Reading a minibinder interface with a bacterial DUF3006 domain-containing protein

Target sequence: MSEHEFEVWVVDSVGDGIAVLVEEGDEELPSLIEMSADLLGSVAIEGAVLVVPLGEIGEPLWDKAKRNLDREQALKAEAERMLDRLQKRDPGGDIAL

Starting minibinder, 92 residues: NRLKEKLEKILELSKKIKKKLSKTWIEKLVQMVEALPDISDDIIELKKVVDYFYLTFVKMKSNPGKRGEYMKKLNKAINKIIEILKKVIAQQ

Predicted complex (target, then binder):
């Protein structure tokens, strides 16, 4: 499988018919796009990780996007570790704003 | 100058987060800031404000009836994050 065959996007939020997607990857500044939730259909679920095949010119084929539940579980676990770590670190008691 | 480049990317992400709250962007912000070396009091303060920002965002998601109260806190925190970043970048 070549890395040029798909992109991975996280469904960051879904509301008012709009899905907000953020590209998963090594980029320090991940891309964010908004699109109609209808274009995604049943995979327009907050927290979903979408594997999106690329077309002939490298364009993402959103109507063929599929959830990857293993990646969803991995991201959920990472977020839970982050939250646990931060809560143990004296969260926010002495912040001068 | 590798540290300065990292700080500038964190600043750019922080400005994006100020305009649009994104759980994924905020998680990335926490990761990038955690990776910074503890070489100054300003970086240590930055880490504390970023932790506060993330935890406040999580509390807001769990308390939709208090969104306005939490948004005020988040706005103050993100402005402080940007302020600290500009200060540290200027010292590099």

The site on this DUF3006 protein includes a helix presenting nonpolar Met82, Leu83 and Leu86 beside charged Arg85 and Arg89, strands carrying Asp12, Val20, Val22 and Leu32, and loops around Leu29 and Ile95. The binder meets them mainly with its second and third helices. All structures and binding effects here are model predictions, and experiments might show something different.

One would expect the Lys16→Arg/Ala35→Glu mutant to bind more tightly than the starting design. In helix 1, Lys16 has no steady contact, whereas arginine lies against target Leu29. Position 35 makes no lasting contact either way, and binder Gln31 loses its hydrogen bond to target Glu78. The new packing may help, but neither replacement is tested alone. This becomes the working design.

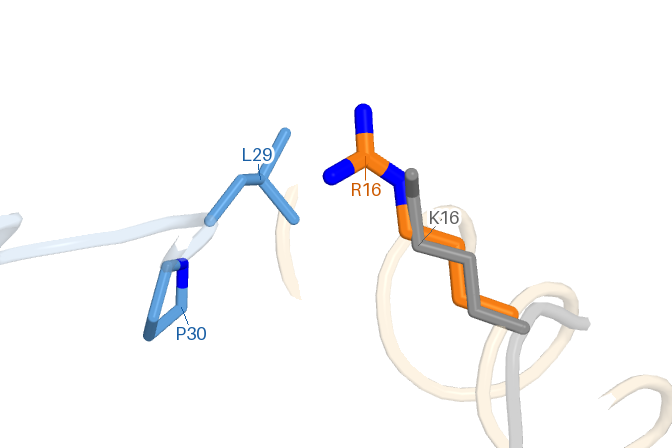
Lys16→Arg near target Leu29 and Pro30, with the old side chain gray, the new one orange and target residues blue. Each close-up shows one of several predicted models, with close polar atoms joined by dashes; a bond that most other predictions lack is treated as absent in the text.

So here's the deal with Val49→Met/Lys61→His: predicted binding is about the same. In helix 3, methionine rests against target Ile95 and Leu97, which valine only grazes. Histidine gives up the salt bridge to target Glu46, and binder Lys80 leaves target Leu97. Gains and losses may cancel, and neither replacement is kept.

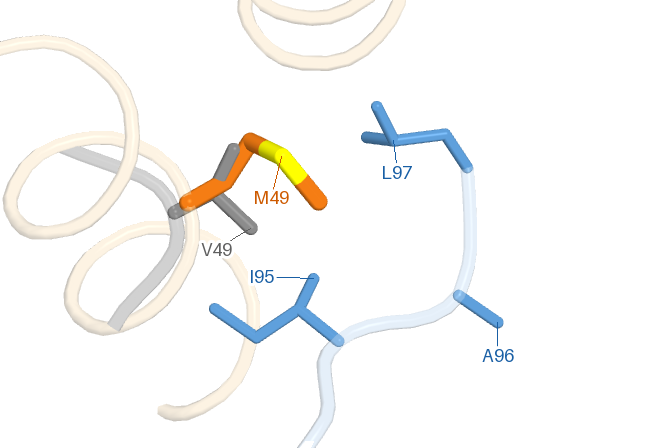
Val49→Met beside target Ile95, Ala96 and Leu97.

Model output for Glu27→Ile: improved binding. Both side chains sit against target Met82 from helix 2, so the likely difference is chemical. Isoleucine offers methionine a nonpolar surface without the cost of partly burying a charge. It joins the working design.

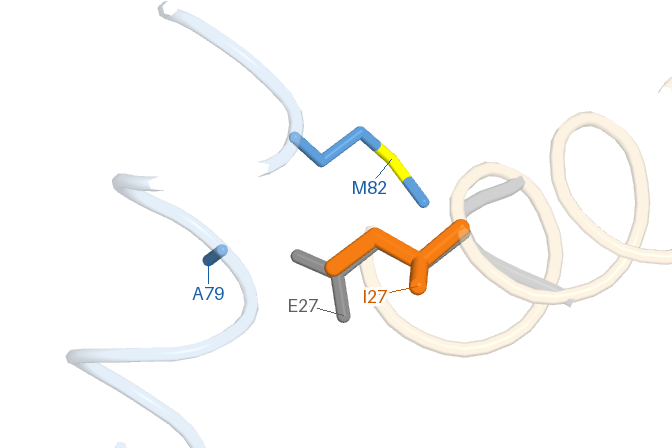
Glu27→Ile beside target Ala79 and Met82.

Ile27→Leu/Glu34→Asp/Tyr54→Phe is predicted to weaken binding sharply. Leucine keeps target Met82 and adds Ala79, and phenylalanine retains tyrosine's nonpolar partners. The shorter aspartate in helix 2 still pairs with target Arg89 but loses Arg85, while binder Val30 and Gln31 leave target Leu86 and Met82, respectively. Lost reach at position 34 is a plausible cause, though not isolated. The mutant is dropped.

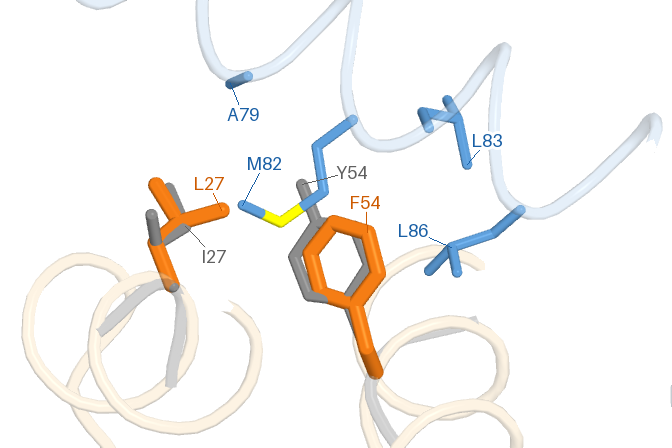
Tyr54→Phe and Ile27→Leu with target Ala79, Met82, Leu83 and Leu86.

One would expect Leu55→Gln/Val58→Met to bind far more weakly than the working design. These helix 3 positions still touch target Leu86 and Leu83, respectively. Binder Tyr54 gains a hydrogen bond to the target's Ala79 backbone, but binder Val30 loses target Leu86. A polar amide probably suits this greasy patch poorly, and methionine may crowd it. Neither is kept.

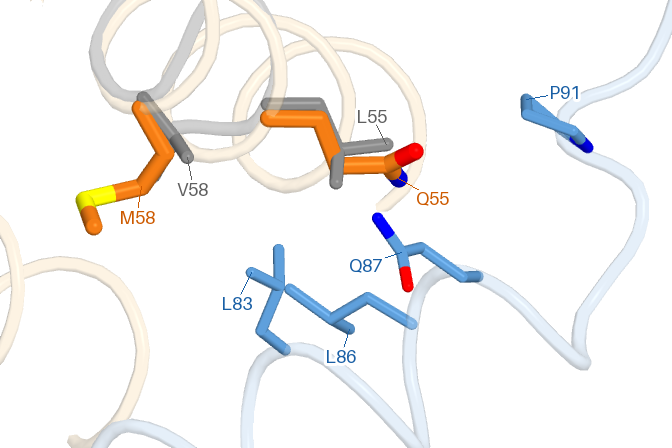
Leu55→Gln and Val58→Met with target Leu83, Leu86, Gln87 and Pro91.

Here's the deal with Lys20→Val/Trp25→Leu/Ser62→Ala: modelled binding hardly moves. Valine, in the binder's loop, loses the salt bridge to target Glu34, and leucine loses tryptophan's hydrogen bond to the target's Pro30 backbone. Both preserve their nonpolar contacts, however, with leucine adding target Val22, and binder Arg16 picks up the Pro30 bond, which may compensate. Position 62 has no steady partner. The working design stands.

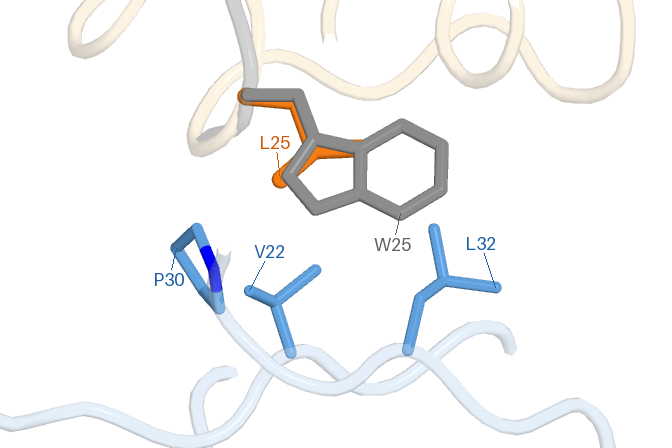
Trp25→Leu among target Val22, Pro30 and Leu32.

Model output for Lys20→Gln/Gln31→Arg: essentially unaltered binding. Gln20 trades the salt bridge to target Glu34 for a hydrogen bond and leaves target Val20, while Arg31 in helix 2 gains a salt bridge to target Glu78. These effects may offset each other or simply be small. Neither replacement carries forward.

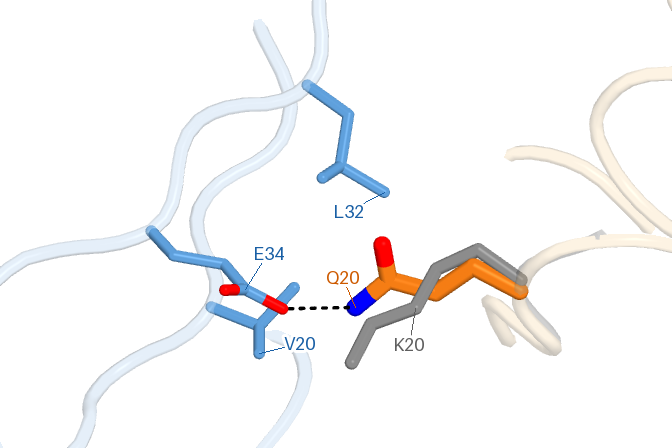
Lys20→Gln near target Val20, Leu32 and Glu34.

Thr24→Gln/Ile26→Met/Ser62→Glu is predicted to improve binding. Early in helix 2, glutamine loses threonine's side-chain hydrogen bond to target Asp12 but keeps the backbone one, and spreads across target Val10, Asp12 and Val22. Positions 26 and 62 make no steady contact, while binder Gln31 and Tyr54 lose target Met82 and Leu83, respectively. Broader coverage of the strands may explain the gain, although indirect effects remain possible. All three enter the working design.

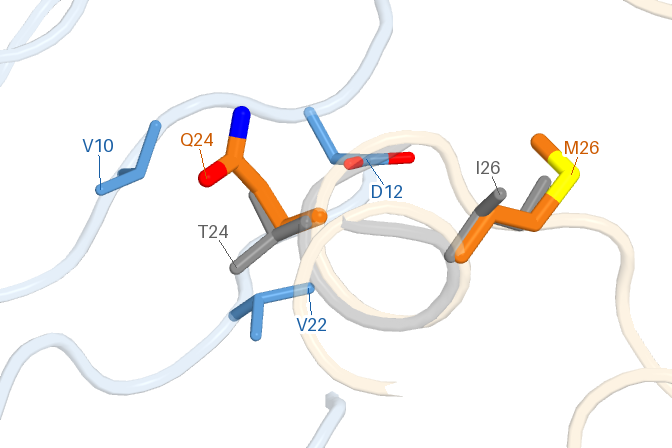
Thr24→Gln and Ile26→Met with target Val10, Asp12 and Val22.

One would expect Glu34→Ile/Lys61→Ala to bind much more weakly. Binder Glu34 pairs with target Arg85 and Arg89, whereas isoleucine merely brushes Arg85. Alanine removes the bridge to target Glu46, and binder Leu55 leaves target Asp90. Since the His61 mutant tolerates losing that bridge, position 34 is the likelier cause. The pair is discarded.

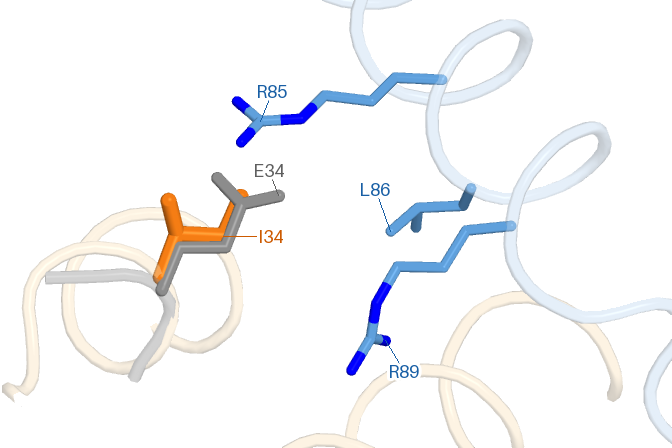
Glu34→Ile facing target Arg85, Leu86 and Arg89.

The deal with Glu12→Val/Met32→His is that computed binding stays about level. Valine in helix 1 keeps the contact with target Leu29, and histidine in helix 2 stays against target Glu28, adding a hydrogen bond to its backbone. Binder Lys9 and Lys28 shift their contacts along this stretch, which seems to accept several arrangements. The working design is unchanged.

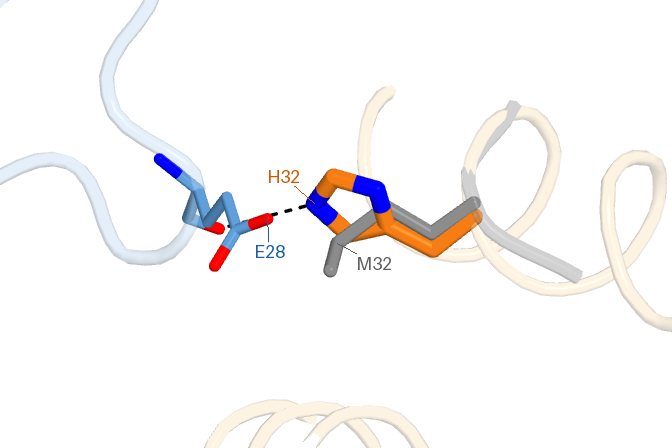
Met32→His beside target Glu28.

Model output for Val49→Met/Asp51→Glu: impaired binding. Methionine reaches target Leu97, and glutamate retains aspartate's contacts with target Leu86 and Arg89. Around them, binder Val30, Glu34 and Lys80 lose packing against target Leu86, Arg89 and Leu97, respectively. Met49 is tolerated in the earlier pair, so the longer acid in helix 3 may be unsettling its neighbours. Neither is kept.

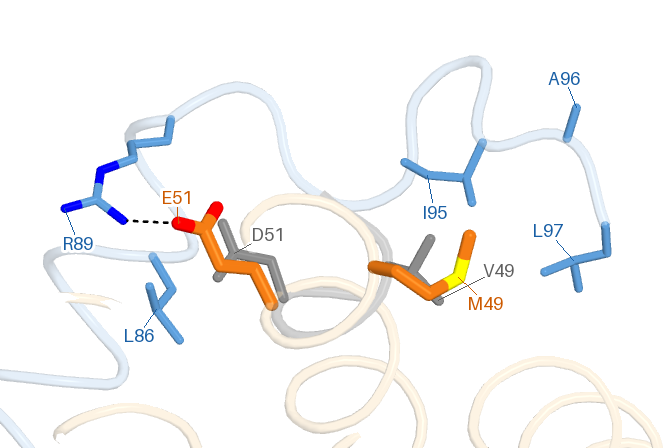
Asp51→Glu and Val49→Met with target Leu86, Arg89, Ile95 and Leu97.

Val88→Ala has no appreciable effect on predicted binding. Neither side chain at this helix 4 position engages the target, so trimming it presumably costs the interface little. The working design keeps valine.

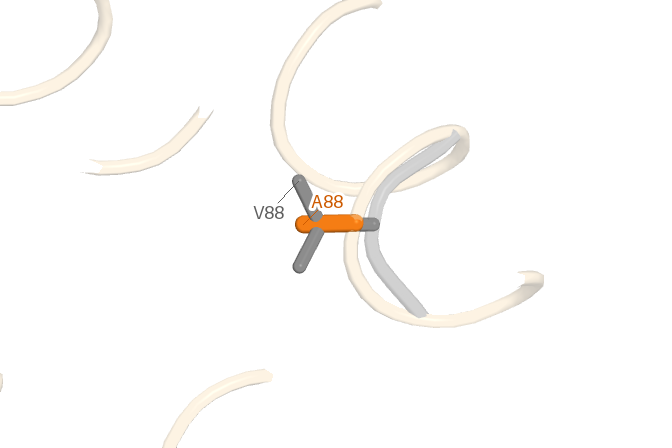
Val88→Ala, with no target residue close enough to draw.

One would expect Glu12→Phe/Gln24→Val/Glu34→Ile to bind far more weakly. Phenylalanine and valine preserve their predecessors' contacts, including the backbone bond from position 24 to target Asp12. Isoleucine again cannot pair with the target arginines, and binder Leu13 and Leu55 lose target Leu29 and Asp90, respectively. Another large drop involving Ile34 strengthens the case for an acid there. The mutant is set aside.

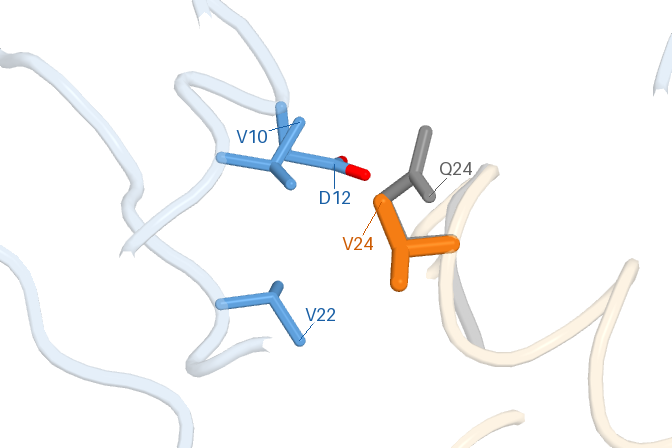
Gln24→Val with target Val10, Asp12 and Val22.

So here's the deal with Gln24→Met/Leu55→Tyr: it is predicted to bind worse. Methionine reproduces glutamine's contacts, but tyrosine meets target Gln87 and Pro91 instead of Leu86 and Asp90. Among other shifts, binder Val30 also leaves target Leu86. Taken with the Gln55 mutant, this suggests that position 55 suits a nonpolar side chain of moderate size. Neither replacement is adopted.

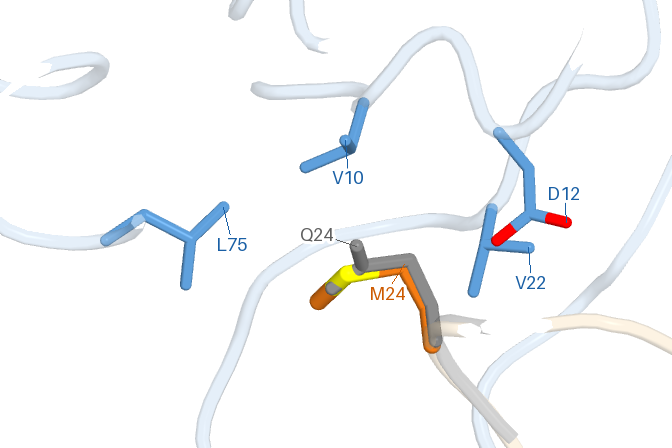
Gln24→Met with target Val10, Asp12, Val22 and Leu75.

Model output for Met71→Ile/Val88→Leu/Gln91→Lys: much the same binding. All three lie in helix 4 and lack stable target contacts before and after, which fits the flat result. The working design stays as it is.

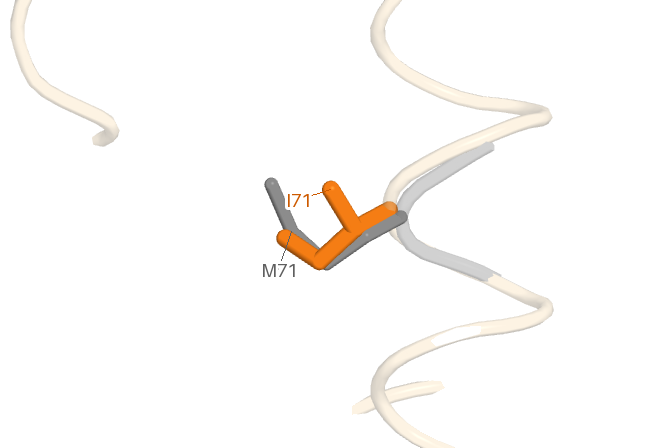
Met71→Ile, with no target residue near enough to show.

One would expect Val30→Gln/Tyr52→Ile to bind more weakly. Glutamine still touches target Met82 and Leu86, and isoleucine still touches target Ile95, so the direct contacts don't explain the drop. Binder Glu34 and Leu55 do lose packing against target Arg89 and Asp90, respectively, perhaps because a longer, polar residue at position 30 disturbs the fit. Both replacements are dropped.

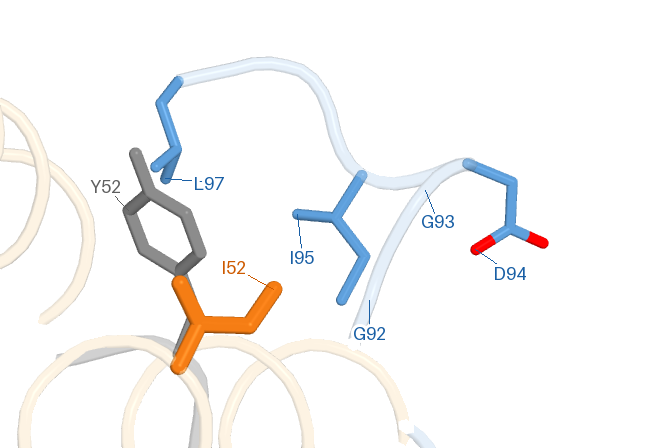
Tyr52→Ile near target Gly92, Gly93, Asp94, Ile95 and Leu97.

Glu34→Tyr is predicted to weaken binding. Tyrosine hydrogen-bonds to target Arg89 but has no charge to sustain the salt bridges, and binder Val30 loses target Leu86. As a lone replacement, it shows directly that position 34 matters in the model. Glutamate stays.

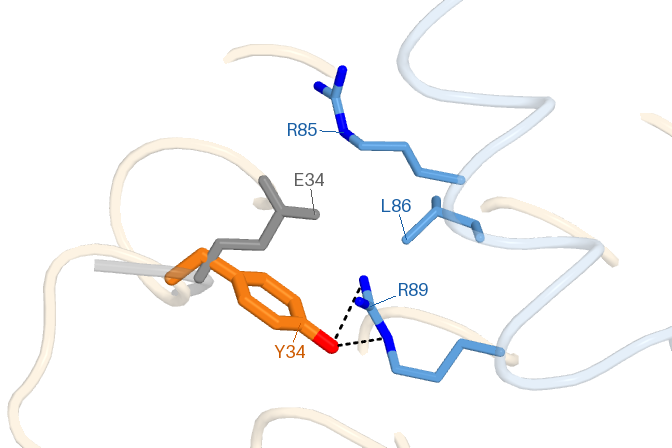
Glu34→Tyr facing target Arg85, Leu86 and Arg89.

The best design overall carries Lys16→Arg/Thr24→Gln/Ile26→Met/Glu27→Ile/Ala35→Glu/Ser62→Glu. It has a confidently modelled interface and is predicted to bind far better than the start, although binder Arg16 no longer holds steadily to target Leu29.

Its sequence: NRLKEKLEKILELSKRIKKKLSKQWMIKLVQMVEELPDISDDIIELKKVVDYFYLTFVKMKENPGKRGEYMKKLNKAINKIIEILKKVIAQQ

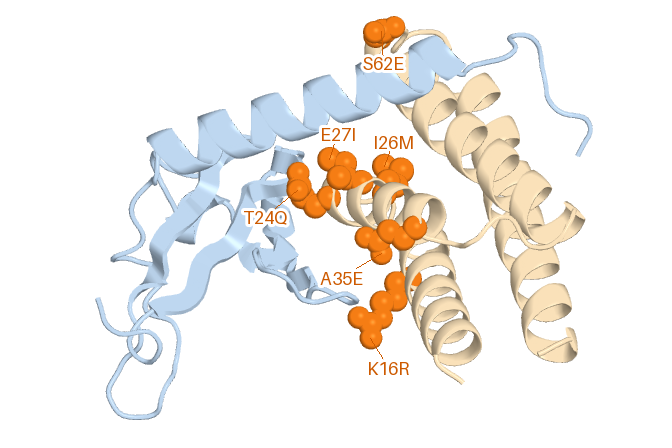
The whole final complex, with the target pale blue, the binder pale orange and side chains that differ from the start as orange spheres.

The predictions favor a nonpolar face against target Met82, Leu83 and Leu86, supplied by binder Ile27, Val30, Tyr54, Leu55 and Val58, with the clearest evidence for Ile27. Beside it they favor acids of suitable length: binder Glu34 reaching target Arg85 and Arg89, and binder Asp51 meeting target Arg89. On the strands, binder Gln24 covers target Val10 and Val22 while holding a backbone bond to Asp12, and a hydrophobic residue at binder position 25 covers target Pro30 and Leu32.

Binder positions 12, 20, 32 and 61 look more forgiving. The main thing to avoid is losing the charge at position 34. On the less certain evidence of combined replacements, the predictions also disfavor a shorter acid at 34, a longer one at 51, polar residues at 30 or 55, and a bulky ring at 55.